Nanobody variants against a Hyellaceae response regulator

The site on this target, a two-component system response regulator from Hyellaceae, poses a problem of mixed chemistry. Aliphatic and aromatic side chains lie on a helix among glutamates and a lysine, with partly polar loops alongside. A binder has to cover the greasy groups without burying the nearby charges unpartnered. Every structure and binding effect described here is computed, and none has been measured.

Target sequence: MKNLLIVEDSFIDLNNFIPLFLRKGFNVLITRSGAEALRIIENSPPDIILLDVILPDISGFNVCQRLKQKAATKNIPVVICSIRKSEIEQFWGLKIGANAYLTKPVGQENLVNTIDRLVA

Starting nanobody (VHH), 125 residues: DVQLVESGGGSVQAGGSLRLSCAASGKSLSRYLVGWFRQAPGKEREGVAAGPGFSGIAYYADSVKGRFTVSLDNAENTVYLQMNSLKPEDTALYYCAAVRVGDPFDFSPDDDEYWGQGTQVTVSS

Predicted structure:
């Protein structure tokens, strides 16, 4: 069973994501803040991270960048899924090390296929 | 609003250098993430470089890393793309673009994205 950490502040998006990934057989962990995400990941690394850019404390870009700079966490796949959709931000997200960048609204099939491909 | 004007394009032999400028009017680029993009005939537009961001860090496409450098001149409100060791594969229409960004407390879903009209770079063998 694979561990998925969802870092997302939106209850609407969480309510959409959680049942989807439970049906796919993931063990789903949730946090709504970037700082808490970093603590969780360092103490109990997940198999994959679904990460929003817009978080109440620090940017998801910052979270991703910090994870990819550390040997202990740099190999954990990070999927950014966010309303931030400019070509510049998508380029930036991938260059800081995100393994995929999906823009909201995202289709459930596209989201699941992206996560499944990266966790395999 | 922000208006972006690229300049510095032209024709150069392989191995040569060019410096592109992206001059902004209307707003200071200090609150913006600036990117350089290029589009060759028959290809999709691709990212070339982005930054420097708030931290002064810039990122580059793998195909240009080590050859291209971005810099910001706050006094002139201008971002530069220094292109060295140019190859025929670098031939494209080059655009600068900017999106308003801030710290996490300033993010908005309705961010404006601005684009210049582009400047042609042609690299001959």

Numbering runs sequentially along each chain and follows no antibody scheme. In the starting model, binder L33, F37, A97 and V99 surround target I88, while binder L33, A50 and Y59 meet target W92. Binder R45 forms a salt bridge with target E87, and binder D62 forms another with target K95. This design is the first lead, and each variant is built on whichever design is the current lead.

The first variant combines G to W at position 35, A to W at position 98 and R to W at position 100. The set is predicted to weaken binding severely. In the current lead, binder G35 in CDR1 and A98 in CDR3 only graze target I88, and R100 makes a backbone hydrogen bond to target R84. The variant cannot be placed reliably on the target. Indole rings may not fit where such small residues sit, but no single mutation can be blamed, and all are dropped.

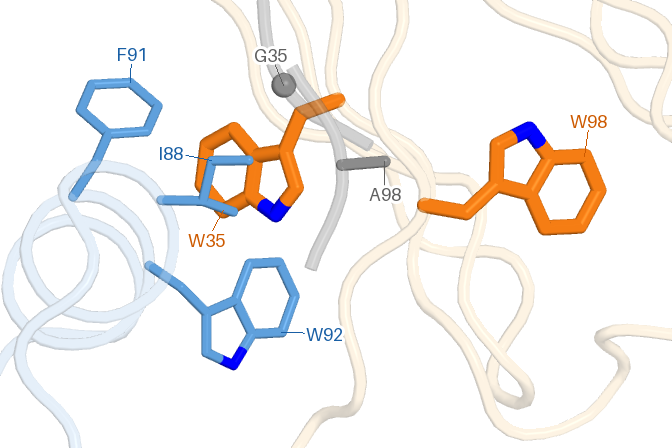
G to W at position 35 and A to W at position 98, with old side chains in gray, new ones in orange, and target I88, F91 and W92 in blue. Throughout, dashed lines are the polar contacts of just the one model drawn; some don't hold up in repeat predictions, and the text doesn't count them.

Next come L to Y at position 33 and E to F at position 113. Honestly, this mutant looks like a large step backward in the prediction. Binder L33 in CDR1 lies against target I88 and W92, while E113 in CDR3 rests on target S86 and hydrogen-bonds to the backbone of target E87. With both replaced, no trustworthy complex emerges. Phenylalanine cannot make that hydrogen bond and tyrosine may crowd the helix, so either could be responsible.

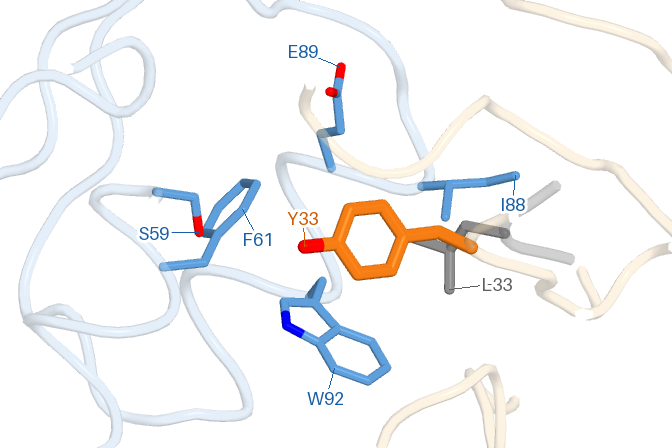
L to Y at position 33, near target I88, E89 and W92.

Judged against the current lead, the variant with P to L at position 52 has a firmer predicted hold on the target. The CDR2 proline makes no lasting contact, whereas leucine reaches target W92. A flexible hydrocarbon side chain suits the broad indole surface, and covering more of it plausibly explains the gain. Binder L33 also picks up target E89, though binder E113 now sits near the like charge of target E87. This variant becomes the current lead.

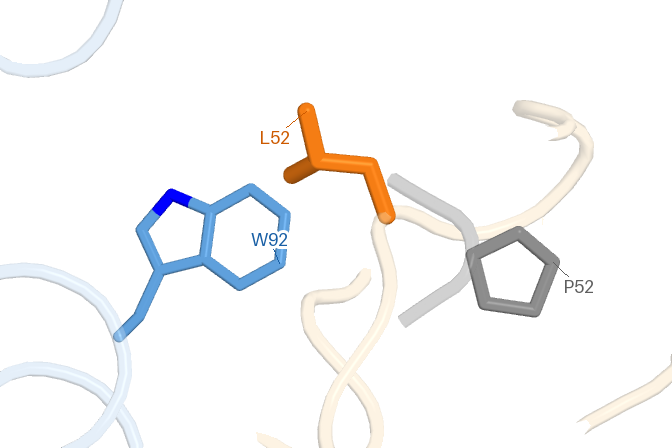
P to L at position 52, beside target W92.

The mutant with G to S at position 35 and G to L at position 51 is expected to bind far less avidly than the current lead. Binder G35 just brushes target I88, and G51 in CDR2 just brushes target W92. The model finds no dependable binding mode once they gain side chains. Both variants that enlarge position 35 fare badly, which could mean space is tight there, but each carries other mutations. The glycines stay.

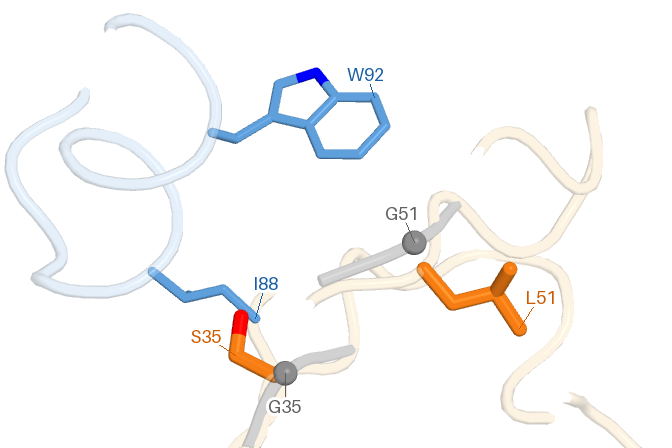
G to S at position 35 and G to L at position 51, with target I88 and W92.

Introducing Y to R at position 59, G to S at position 102 and D to T at position 106 raises the binder's predicted affinity. In CDR2, Y59 hydrogen-bonds to target Q65 and lies on target W92, K95 and I96. Arginine keeps the contacts with target W92 and K95 and hydrogen-bonds to that lysine's backbone, a role that suits its long stem and polar tip. Binder I57 also reaches target W92, while binder Y60 loses its backbone hydrogen bond to target K95. The two CDR3 positions make no steady contact before or after, so arginine is the most visible candidate, although its effect is not isolated. All three mutations go into the current lead.

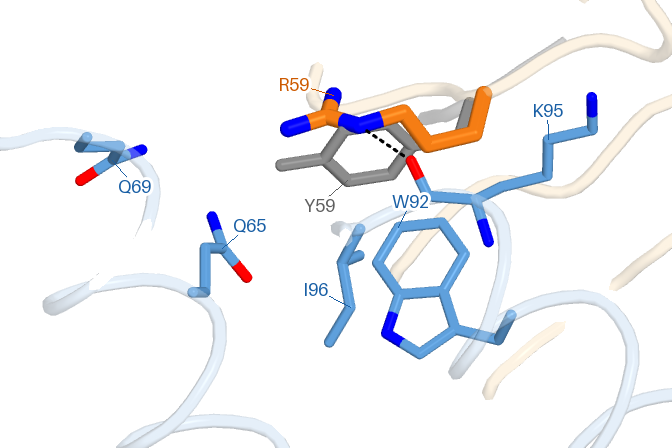
Y to R at position 59, among target Q65, W92, K95 and I96.

Versus the current lead, L to T at position 33 with F to Y at position 107 is computed to bind worse. Binder L33 spans target I88, E89 and W92, but the shorter, more polar threonine reaches only I88. In CDR3, tyrosine keeps the phenylalanine's contacts with target I54 and I83. Binder S102 and D111 gain polar links to target R84, and binder A97 settles on target I88, without making up the difference. Lost coverage at position 33 is the likelier cause, and the pair is set aside.

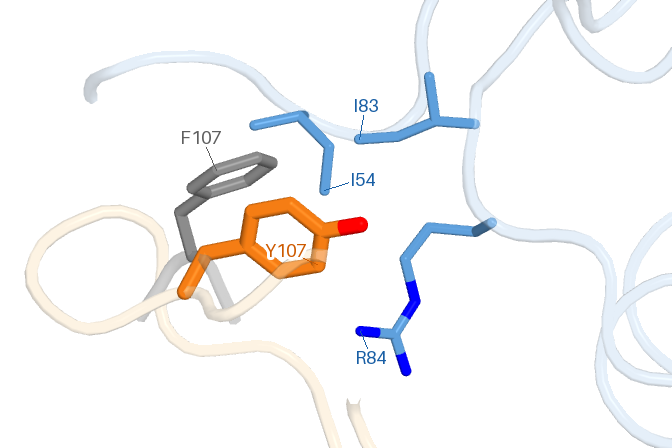
F to Y at position 107, with target I54, I83 and R84.

Combining L to P at position 33, R to Y at position 59 and E to W at position 113 greatly weakens modelled binding. The mutations remove a leucine spread across the target helix and the side chains that hydrogen-bond to the backbone of target K95 and E87. Proline could also distort the binder's strand. The resulting complex is too uncertain to show which change matters, and none is kept.

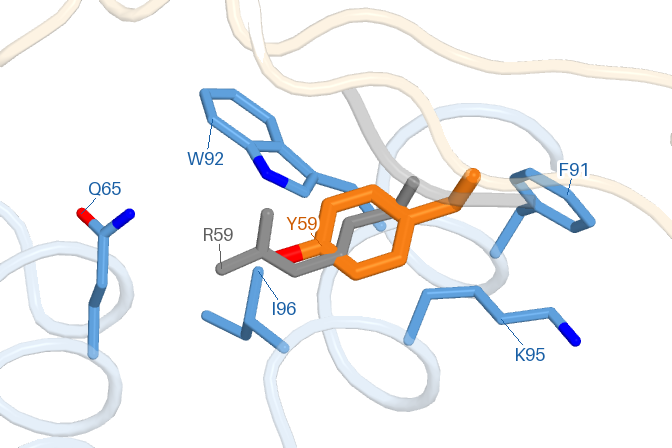
R to Y at position 59, near target Q65, F91, W92, K95 and I96.

The mutant with R to E at position 100 looks like a wash in the calculation. In the current lead this CDR3 arginine only skims target R84, and glutamate does the same. An opposite charge near a target arginine might seem attractive, but no salt bridge appears. The current lead is unchanged.

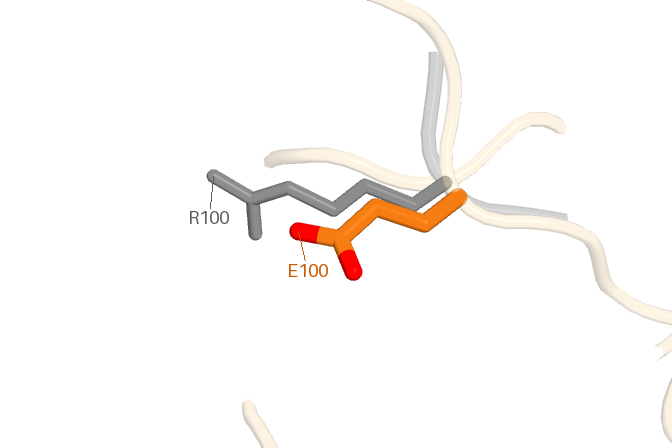
R to E at position 100, with no target residue close enough to draw.

With V to G at position 99, the predicted hold on the target is much looser than that of the current lead. This CDR3 valine fits against target I88 and E89, while glycine scarcely reaches I88. A new salt bridge from binder D111 to target R84 does not compensate. Removing the branched side chain probably leaves a gap over the helix and may also loosen the loop. Valine stays.

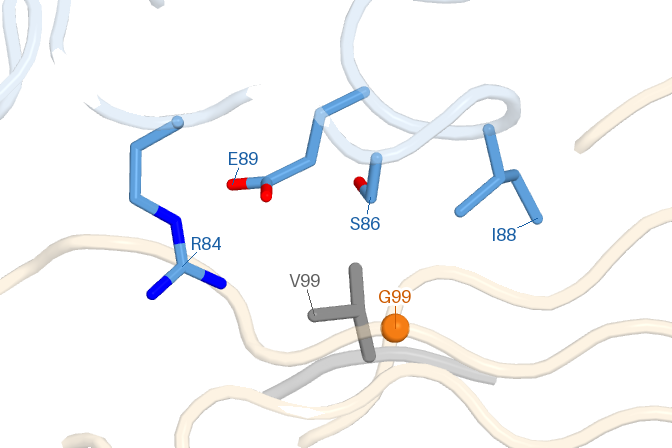
V to G at position 99, with target R84, S86, I88 and E89.

The variant carrying R to D at position 59 and A to V at position 97 should, by the model, bind much less avidly than the current lead. Aspartate still touches target K95 but loses the hydrogen bond to its backbone and the contact with target W92. Binder A50 slips off that tryptophan too. Valine in CDR3 makes fuller contact with target I88 than alanine does. A short carboxylate seems a poor substitute for arginine here, although crowding by the valine cannot be excluded. Both are dropped.

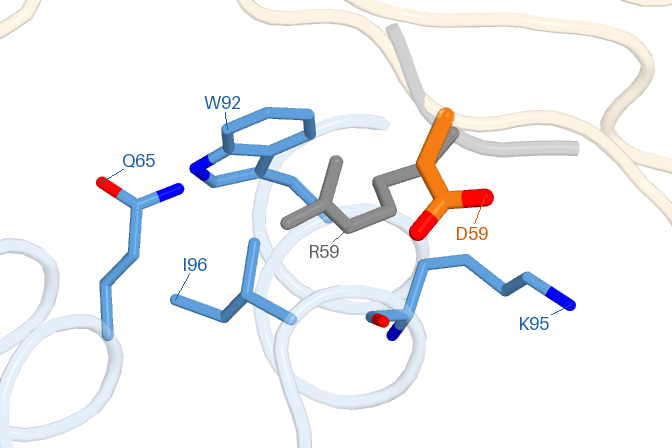
R to D at position 59, with target Q65, W92, K95 and I96.

Introducing S to A at position 108 keeps predicted affinity about where it is. The CDR3 serine has a backbone hydrogen bond to target R84, and alanine retains only a glancing contact. That bond apparently contributes little, and the current lead stands.

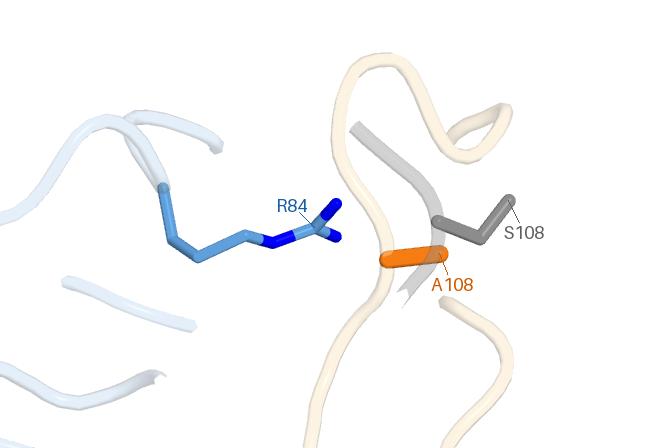
S to A at position 108, beside target R84.

Versus the current lead, P to R at position 104 with F to Y at position 107 is predicted to bind about equally well. The CDR3 proline lightly touches target D57, I58 and S59. Arginine instead forms a salt bridge with target D9, a backbone-to-backbone hydrogen bond with target L55 and a contact with target P56. The tyrosine adds target R84 to its neighbors, and binder S55, A97 and V101 gain contacts with target W92, I88 and F61, respectively. However, binder A50 and L52 both leave target W92. The gains and losses may simply cancel, and the pair is not carried forward.

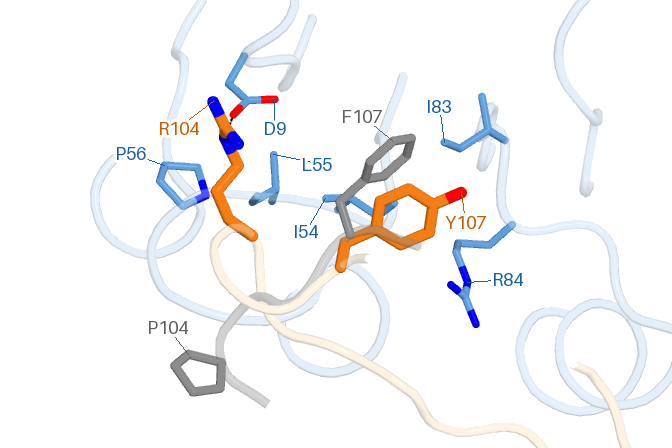
P to R at position 104 and F to Y at position 107, with target D9, I54, L55, P56, I83 and R84.

On its own, E to Y at position 113 sharply weakens predicted binding. The glutamate lies against target S86 and accepts a hydrogen bond from the backbone of target E87, while the tyrosine variant has no reliable placement. Backbone NH groups at the start of a helix are good partners for a carboxylate. That may explain why glutamate suits this spot despite the nearby negative charge, and why the variants with an aromatic ring here all fare badly. Glutamate stays.

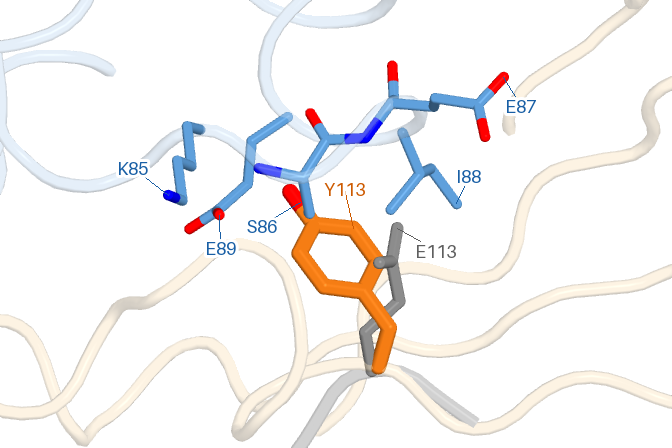
E to Y at position 113, alongside target K85 through E89.

The mutant with R to M at position 59 looks like a step backward in the model. Methionine covers target W92, K95 and I96, but cannot donate arginine's hydrogen bond to the backbone of target K95. Binder Y60 regains its own backbone bond to that lysine and binder A97 meets target I88, yet the variant still falls short. Hydrophobic reach alone appears insufficient at position 59, so arginine is retained.

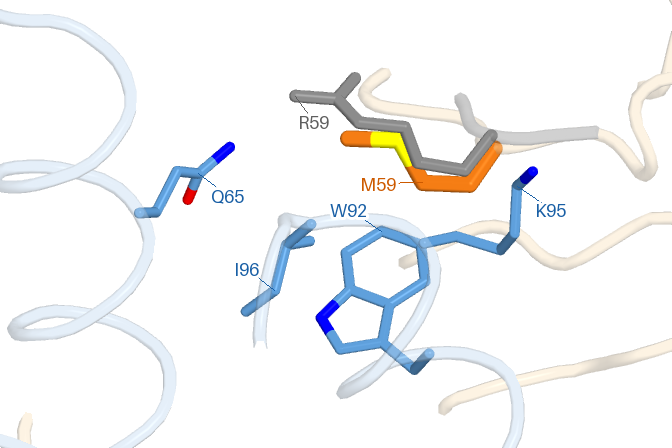
R to M at position 59, among target Q65, W92, K95 and I96.

Another variant joins A to V at position 50, D to S at position 103 and E to Y at position 113. Judged against the current lead, its computed hold is far looser. Valine in CDR2 touches target I88, F91 and W92 just as alanine does, and position 103 has no steady contact either way. Tyrosine stays on target S86 but lacks the hydrogen bond to the backbone of target E87. Since that mutation is very damaging alone, it could account for the result, leaving the other two unresolved. None is kept.

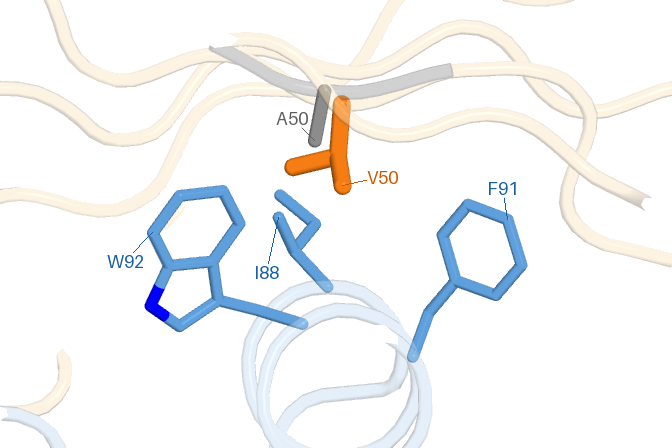
A to V at position 50, with target I88, F91 and W92.

The mutant with Y to F at position 32 and R to E at position 100 is expected to bind more avidly than the current lead. Neither aromatic residue in CDR1 makes steady target contact, and position 100 still only skims target R84. The visible change is at binder D103, which now hydrogen-bonds to the backbone of target S59 and both touches and hydrogen-bonds to target N62. Because the glutamate alone is neutral in effect, the gain points to phenylalanine or to the combination, perhaps through a shift in CDR3. Both mutations enter the current lead.

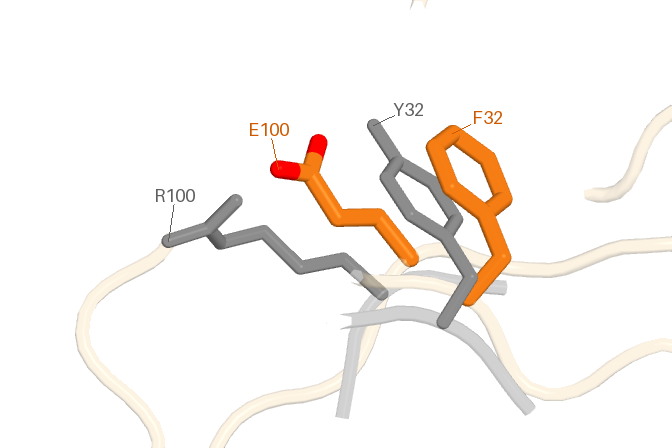
Y to F at position 32 and R to E at position 100, with no target residue near enough to draw.

Introducing S to T at position 28 lowers predicted affinity. Neither residue at this CDR1 position holds a contact with the target. Binder D103 loses its packing against target N62, which hints at an indirect effect, but the contacts do not explain how an added methyl group causes it. Serine stays.

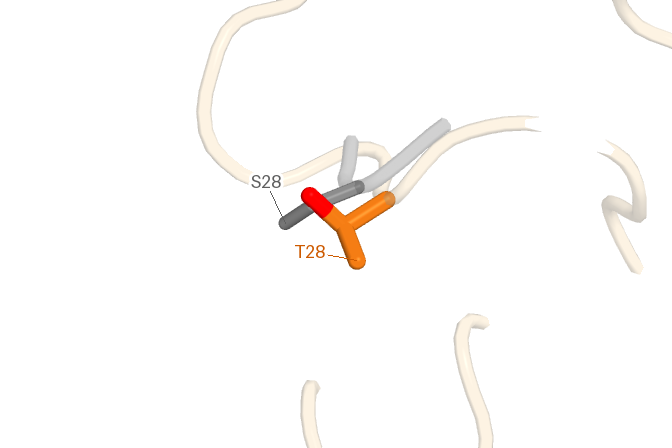
S to T at position 28, with no target residue within drawing range.

Versus the current lead, L to P at position 52 with R to Y at position 59 is predicted to bind far worse. Both restore starting residues. Tyrosine recovers its hydrogen bond to target Q65 and touches target W92, K95 and I96, as arginine does in the current lead. Proline gives up target W92, binder I57 leaves it too, and binder D103 stops packing against target N62. Uncovering the tryptophan is a plausible cause, though the loss cannot be divided between the mutations. Both are rejected.

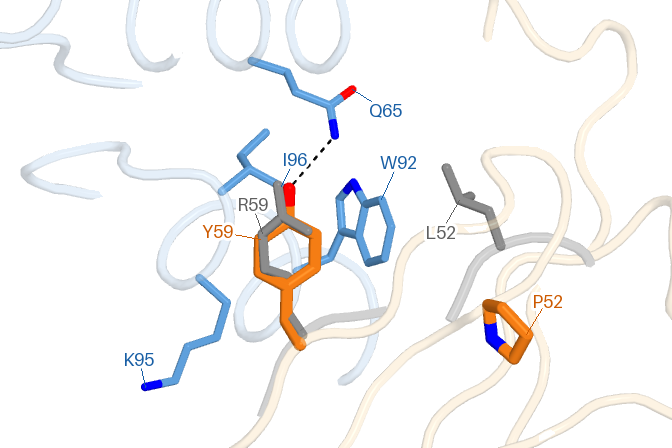
L to P at position 52 and R to Y at position 59, with target Q65, W92, K95 and I96.

The best design overall carries Y to F at position 32, P to L at position 52, Y to R at position 59, R to E at position 100, G to S at position 102 and D to T at position 106. It is predicted to bind far better than the start, and its interface is modelled with confidence.

Final sequence: DVQLVESGGGSVQAGGSLRLSCAASGKSLSRFLVGWFRQAPGKEREGVAAGLGFSGIARYADSVKGRFTVSLDNAENTVYLQMNSLKPEDTALYYCAAVEVSDPFTFSPDDDEYWGQGTQVTVSS

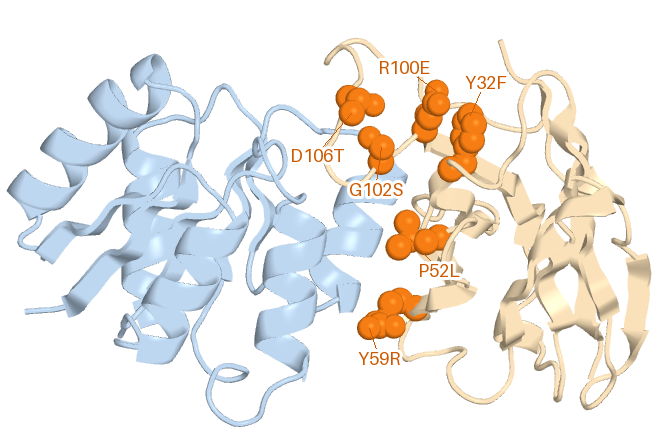
The whole final complex, with the target in pale blue, the binder in pale orange and the side chains that differ from the start as orange spheres.

The predictions favor a binder that covers target I88 and W92 with medium-sized aliphatic side chains. Single mutations support leucine at binder position 52 and valine at 99, and combined mutations suggest leucine at 33. Binder F37, A50 and I57 complete that surface. Around it, the predictions favor glutamate at 113, facing the backbone of target E87 and I88, and arginine at 59, lying along target W92, K95 and I96. The arginine's backbone hydrogen bond is absent from the final model, so that bond may not be the whole reason for its advantage.

The final model also has salt bridges from binder R45 and D62 to target E87 and K95, and binder D103, P104 and F105 cover the neighboring patch around target S59 and F61, although no variant tests these residues singly. The predictions argue against an aromatic residue at binder position 113, glycine at 99, proline at 52 and methionine at 59. Less certainly, they disfavor aspartate at 59, replacing L33, and enlarging G35 or G51. Added polar contacts at the rim bring no predicted gain in the variants that also give up packing on the target helix.